Side-chain replacements in a minibinder against a DUF1330 protein

A helical phenylalanine is the most distinctive residue of the binding site on the target, a DUF1330 domain-containing protein from Pseudovibrio. The starting design, a 72-residue minibinder, approaches it from two helices. All structures and binding effects described here are computed predictions, and none is measured.

Target sequence: MPKAYWVARVNIKDPDIYRFYMEAAPSVLRKHTGRILARGDKAEQLEGQEYHRHVIVEFDSMEDALNCYHSPEYQTAREFRNGIADVETVIVEGVD

Starting binder: MEDDDEEEEEEKKEIKKIEKLKKMLEVIADFLKDAEEDEDDDDDEIKFYKRIYEEASSEELELLKQLKKKNQ

This is the structural model for those sequences.
Amino acid sequence: MPKAYWVARVNIKDPDIYRFYMEAAPSVLRKHTGRILARGDKAEQLEGQEYHRHVIVEFDSMEDALNCYHSPEYQTAREFRNGIADVETVIVEGVD
Amino acid sequence: MEDDDEEEEEEKKEIKKIEKLKKMLEVIADFLKDAEEDEDDDDDEIKFYKRIYEEASSEELELLKQLKKKNQ
Repeated sequence: MPKAYWVARVNIKDPDIYRFYMEAAPSVLRKHTGRILARGDKAEQLEGQEYHRHVIVEFDSMEDALNCYHSPEYQTAREFRNGIADVETVIVEGVD
Repeated sequence: MEDDDEEEEEEKKEIKKIEKLKKMLEVIADFLKDAEEDEDDDDDEIKFYKRIYEEASSEELELLKQLKKKNQ
């Protein structure tokens, strides 16, 4: 069964508030089989719109990744960043 | 002149941050209320959100104190 990859790009408007999301989200991801593969500010923007923070999370399946995103636990954490960060998130199925 | 505009702009940013913290506290409270109906008191998510509630409440109080000092 293919893995799934949650890829997020973030521009933080209010770091003091955003830290609450960063405190809450990792345990929710792990509860749904999420494993952080990449996270942080060290990145090289090569083309396209610039984002300052990038996160890649591996899940055991598309179902696990989608269940995580739609869970009450994650949606609660998501509200912390709503309106104080620009976030683009996609879940993409891995190759065999 | 126009140096008062900079103080008002910074004060507006602080008020906006306080409003966001209040909204966060509402969302956490709603989540915790629903979780208490679940009868699973050992859930790690409940423990994390209770801790975050305390942290966000402390940040809100600190900002309110700073705002009161500027207005004295």

That residue, target Phe80, touches binder Met24, Ile28, Tyr49 and Ile52, with target Phe20 nearby and charged residues around the rim. Every replacement is made in the binder. Each mutant is compared with its parent, the best design so far.

E45W/E55M alters the second helix, where Glu45 rests against target Val28, Lys31 and Glu73, and Glu55 forms a salt bridge with target Arg19. The predicted affinity trails that of the parent. The mutant cannot be placed reliably on the target, so its contacts are unknown; losing the acidic groups may contribute.

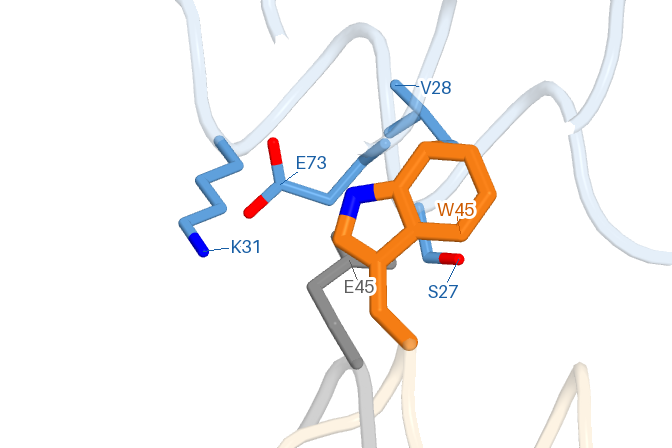
E45W beside target Ser27, Val28, Lys31 and Glu73, with the old side chain gray, the new one orange and target residues blue. Each close-up shows one of several predicted models, with close polar atoms joined by dashes; a bond that most other predictions lack is treated as absent in the text.

K17D/E55T replaces first-helix Lys17, which pairs with target Asp16 and touches Ile17, along with Glu55, the partner of target Arg19. There is reason to expect much weaker binding. No dependable binding mode emerges, plausibly because both salt bridges are sacrificed and an acid now faces an acid.

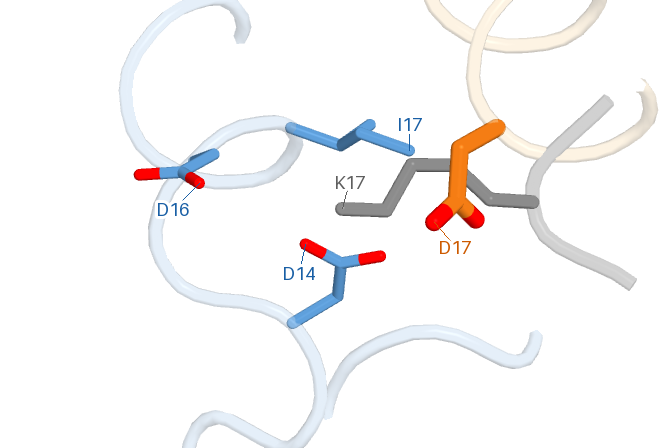
K17D with target Asp14, Asp16 and Ile17.

L21G/F31L/D43E/E55D changes first-helix Leu21, lying on target Ile17 and Phe20, and Phe31, lying on target Pro72 and Glu73. It also changes loop residue Asp43 and Glu55, paired with target Lys31 and Arg19 respectively. This mutant should bind far less avidly than the parent. Its position is uncertain; glycine removes a nonpolar side chain and tends to loosen helices, but no replacement is isolated.

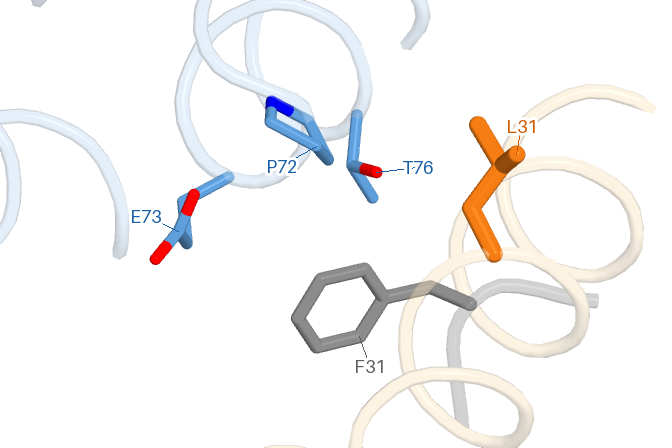
F31L overlaid on the parent's pose, with target Pro72, Glu73 and Thr76.

K17L/L21S/E45N/E55L replaces the partners of target Asp16 (Lys17), Ile17 and Phe20 (Leu21), Val28, Lys31 and Glu73 (Glu45), and Arg19 (Glu55). Introducing it is predicted to lower binding sharply. The complex is poorly defined, perhaps because charge pairing and nonpolar packing suffer together.

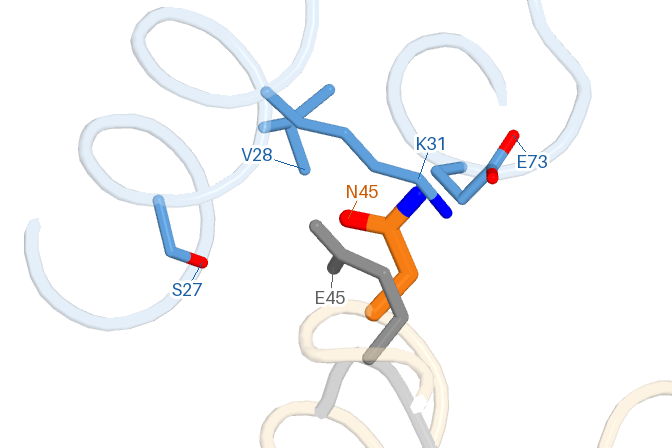
E45N overlaid on the parent's pose, with target Ser27, Val28, Lys31 and Glu73.

F48L/A56F acts on the second helix, where Phe48 meets target Ser27 and Ala56 meets target Phe20. Predicted binding is severely impaired. No trustworthy arrangement results; a ring may not fit in alanine's space, or leucine may cover Ser27 poorly.

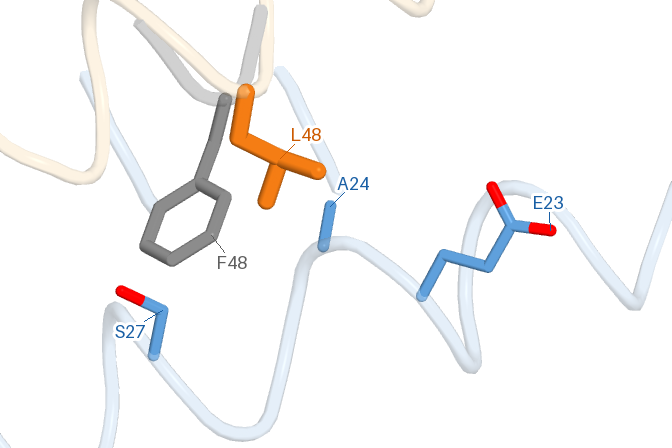
F48L with target Glu23, Ala24 and Ser27.

M24I/Y49N reaches the center. First-helix Met24 touches target Phe20 and Phe80, while second-helix Tyr49 lies against target Ala24, Thr76 and Phe80 and hydrogen-bonds to the backbone of Glu73 and Ala77. With these swapped in, the design is expected to be a much weaker binder. Its contacts are unresolved, but asparagine seems too short to reproduce tyrosine's packing and reach.

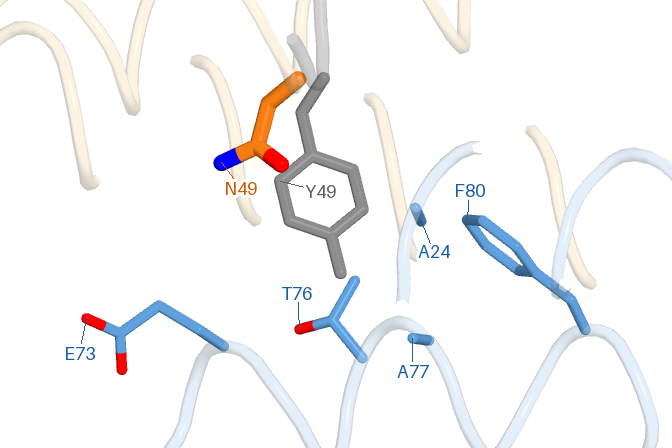
Y49N overlaid on the parent's pose, with target Ala24, Glu73, Thr76, Ala77 and Phe80.

K17R/M24V/F31Q/E45Y spans the site, from Lys17 at target Asp16, through Met24 at target Phe20 and Phe80, to Phe31 at target Pro72 and Glu45 at target Lys31. Its computed affinity falls below the parent's. With no credible placement, the loss cannot be assigned to one replacement.

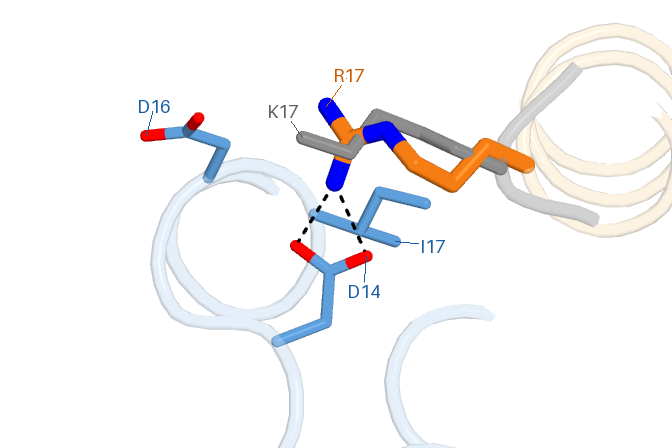
K17R with target Asp14, Asp16 and Ile17.

F31H alone changes the ring lying on target Pro72 and Glu73. Weaker binding is expected, and the starting design remains the parent. The smaller, more polar ring may pack less well in this setting, although the model is too uncertain to show it.

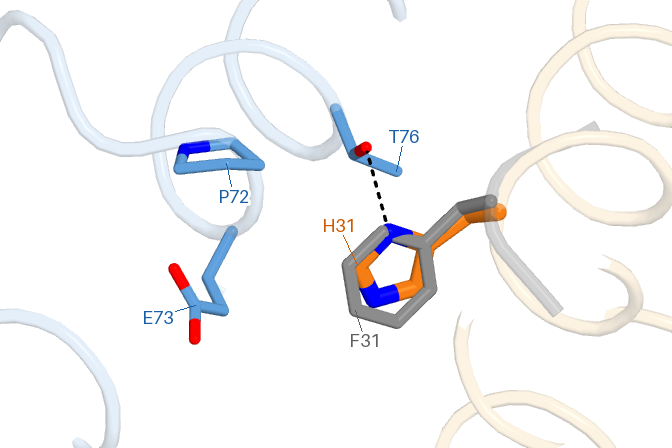
F31H with target Pro72, Glu73 and Thr76.

E45Y alone replaces the acid beside target Val28, Lys31 and Glu73. The mutant should bind more avidly and becomes the parent. Tyr45 keeps those neighbors, adds target Ser27 and hydrogen-bonds to target Lys31. Elsewhere, binder Lys20 pairs with target Glu79, Tyr49 gains packing on target Ala77, and Ile52 reaches target Phe20 as Leu21 leaves it. Tyrosine probably fills this partly polar patch better while removing a negative charge near Glu73. Its earlier appearance in a losing mutant suggests that the accompanying replacements outweighed it.

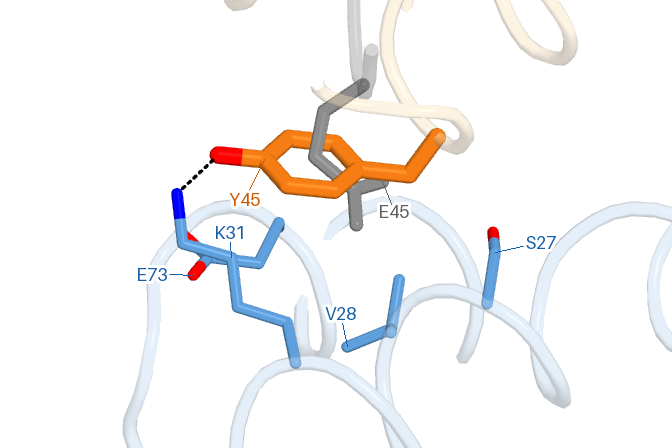
E45Y with target Ser27, Val28, Lys31 and Glu73.

E19K reverses a first-helix charge that has no lasting contact with the target. Introducing it is predicted to leave binding about intact, and the parent is kept. The lysine finds no steady partner either, which likely explains the indifference.

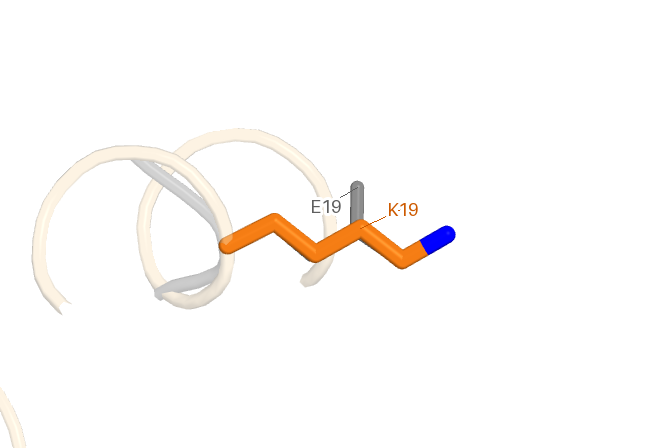
E19K, with no target residue close enough to be drawn.

I28V shortens a first-helix residue resting on target Phe80. Modelled binding is greatly impaired. Valine still touches Phe80, so the contacts alone do not explain the drop; the missing carbon may matter for a snug fit.

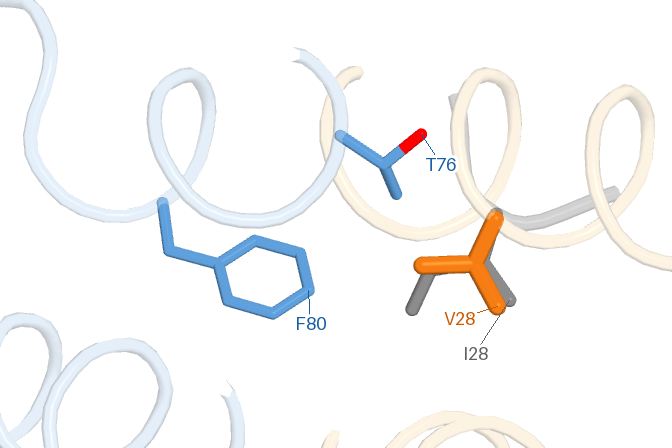
I28V with target Thr76 and Phe80.

F31H/L63F changes Phe31, which in this parent touches target Pro72, Glu73 and Thr76, and second-helix Leu63, which has no persistent target contact. Swap these in and the design is predicted to be a far weaker binder. Its orientation is undetermined, and the two effects cannot be separated here.

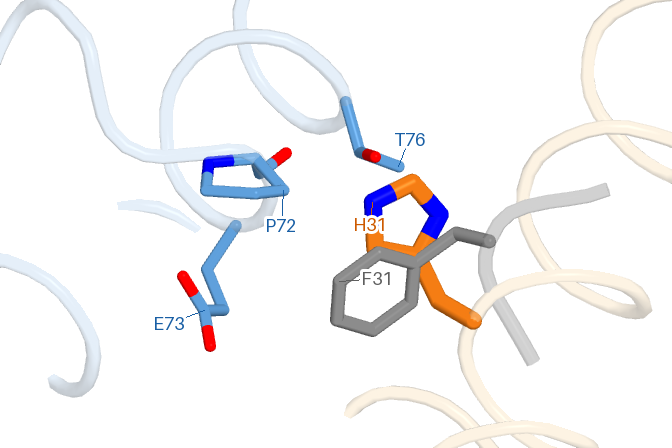
F31H with target Pro72, Glu73 and Thr76.

K17F/K20S/F31I/E59S replaces Lys17, now paired with target Asp14 and Asp16, Phe31 at target Pro72, and second-helix Glu59, paired with target Arg19. It also replaces first-helix Lys20, which pairs with target Glu79, hydrogen-bonds to the backbone of Glu79 and Asn82, and touches Phe80 and Ile84. The predicted affinity lags far behind the parent's. No convincing complex forms, consistent with stripping away much of the polar rim.

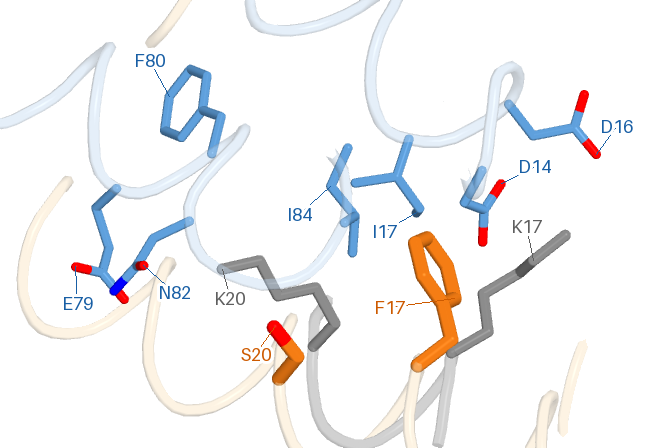
K20S and K17F overlaid on the parent's pose, with target Asp14, Asp16, Glu79, Asn82 and Ile84.

F31L/I52L replaces Phe31, at target Pro72, Glu73 and Thr76, and second-helix Ile52, which contacts target Phe20, Glu23, Ala24 and Phe80. There is reason to expect substantially weaker binding. The placement is unreliable; either the lost ring or leucine's different branching could spoil the fit.

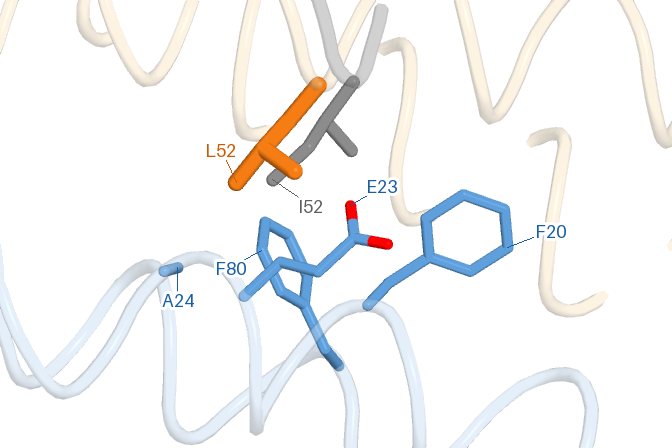
I52L with target Phe20, Glu23, Ala24 and Phe80.

I28A/Y49M changes two neighbors of target Phe80, of which Tyr49 also hydrogen-bonds to the target backbone. The mutant should bind much less avidly. Its contacts cannot be read, but alanine probably leaves a gap, and methionine lacks tyrosine's hydroxyl.

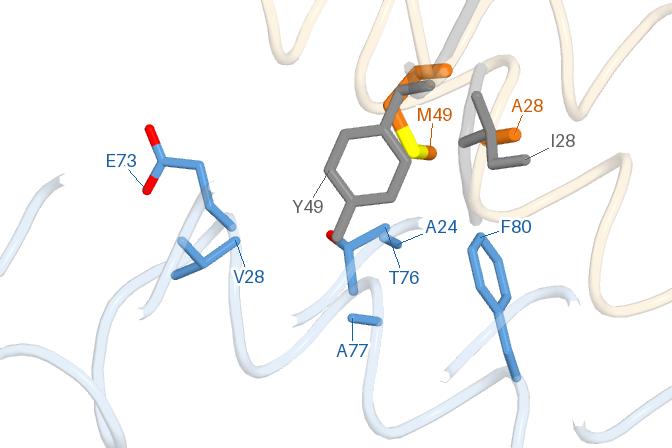
Y49M and I28A with target Ala24, Glu73, Thr76, Ala77 and Phe80.

F31H is next made alone in the Tyr45 parent, again replacing the ring at target Pro72, Glu73 and Thr76. Introducing it is predicted to lower binding considerably. His31 keeps these neighbors and hydrogen-bonds to Thr76, while binder Phe48 gains target Glu23 and Ala24. However, binder Asp43 and Tyr45 lose their polar bonds to target Lys31, and binder Lys20 loses its salt bridge to target Glu79. In this setting, the new bond apparently does not repay those losses.

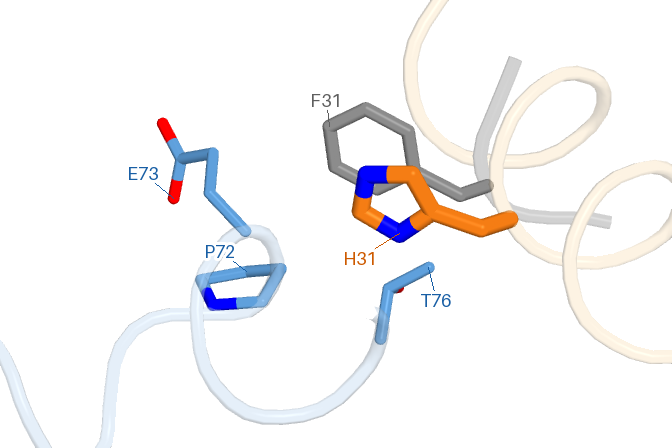
F31H with target Pro72, Glu73 and Thr76.

M24I/R51K/I52V/E59M changes Met24 and Ile52, both touching target Phe20 and Phe80, together with Glu59, paired with target Arg19, and second-helix Arg51, which has no stable target contact in this parent. Predicted binding is improved, and this mutant becomes the parent. Ile24 retains Phe80, Val52 retains both rings, and Lys51 stays free. Met59 now rests on target Phe20, as does binder Leu21, and binder Val27 trades target Thr76 for Phe80. Better nonpolar coverage of the rings may outweigh the salt bridges lost at binder positions 59 and 20, though no single replacement can be credited.

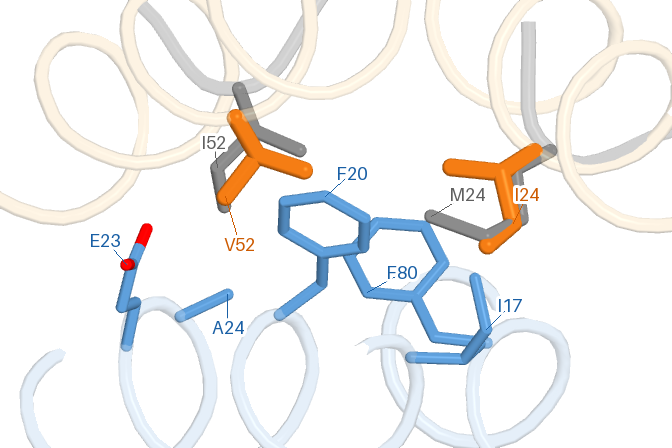
I52V and M24I with target Phe20, Glu23, Ala24 and Phe80.

L21V/D44T/E55K/M59L alters Leu21, on target Ile17 and Phe20, and second-helix Asp44, which grazes target Ser27 and Arg30. It also alters Glu55 and Met59, both on target Phe20, the former close to the like charge of target Glu23. With these swapped in, the design is expected to be a much weaker binder. Lys55 pairs with Glu23 and Leu59 keeps Phe20, but Val21 only brushes Ile17 and Thr44 makes no steady contact. Binder Val27, Tyr45 and Phe48 also lose interactions. The new charge pairs, including binder Asp42 with target Lys31, seemingly cannot offset the thinner packing.

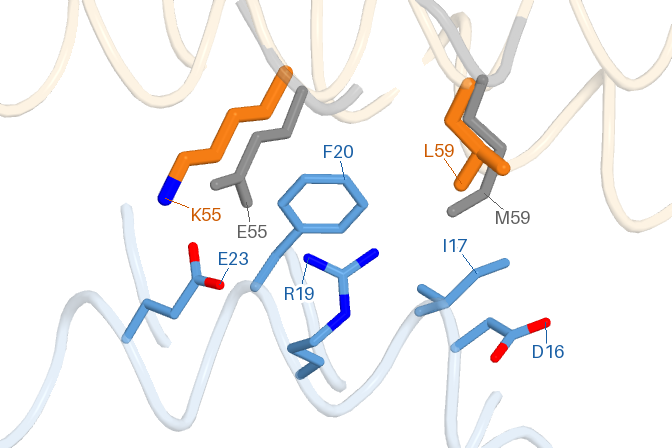
E55K and M59L with target Arg19, Phe20 and Glu23.

F31H/F48Y changes the rings at target Pro72, Glu73 and Thr76 (Phe31) and at target Ser27 (Phe48). The predicted affinity exceeds that of the parent, and both replacements are carried forward. His31 keeps its neighbors and hydrogen-bonds to Thr76, while Tyr48 stays on Ser27. Binder Val27 regains target Thr76 and binder Asp44 pairs with target Arg30, although Tyr45 loses its hydrogen bond to target Lys31. Since F31H alone is unfavorable in earlier parents, the gain may depend on Tyr48, the remodelled center, or both.

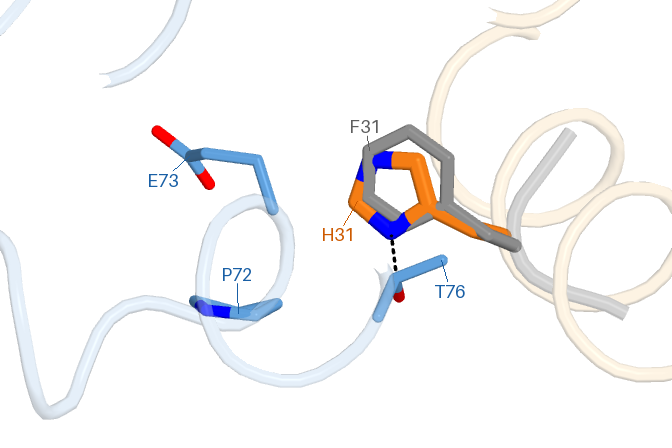
F31H with target Pro72, Glu73 and Thr76.

This mutant, M24I/F31H/E45Y/F48Y/R51K/I52V/E59M relative to the start, is the best overall. It is predicted to bind far better than the starting design, through a confidently modelled interface.

Final binder: MEDDDEEEEEEKKEIKKIEKLKKILEVIADHLKDAEEDEDDDDDYIKYYKKVYEEASSMELELLKQLKKKNQ

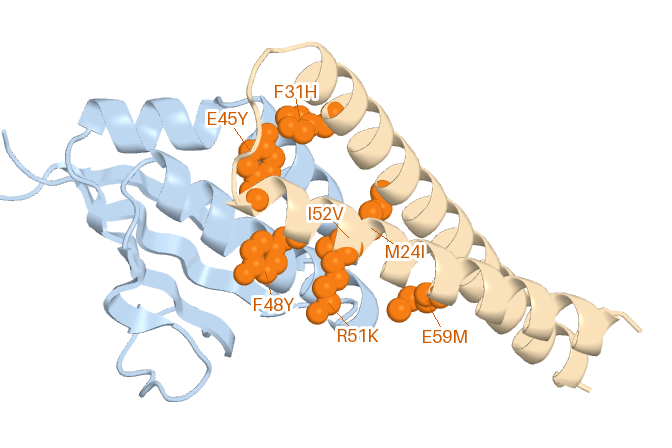
The final complex, with the target pale blue, the binder pale orange and side chains that differ from the start as orange spheres.

The predictions favor close nonpolar packing around target Phe80 and Phe20. Binder Ile24, Val27, Ile28, Tyr49 and Val52 surround the first ring, and binder Leu21, Val52, Ala56 and Met59 cover the second. They favor tyrosine at binder position 45, the only gain traced to a single replacement, and at 49, where it both packs and bonds to the target backbone. At the rim, the best design keeps binder Lys17 at target Asp14 and Asp16, binder Lys20 at the backbone of target Glu79 and Asn82, and binder Asp43 and Asp44 at target Lys31 and Arg30. Position 31 appears to suit a ring, with histidine favored only alongside Tyr48 and the remodelled center.

The predictions disfavor shortening Ile28 and, on the less direct evidence of combined replacements, shrinking Leu21, replacing Tyr49 or removing the rim lysines. An added hydrogen bond or salt bridge is not expected to help if it comes at the expense of the surrounding fit.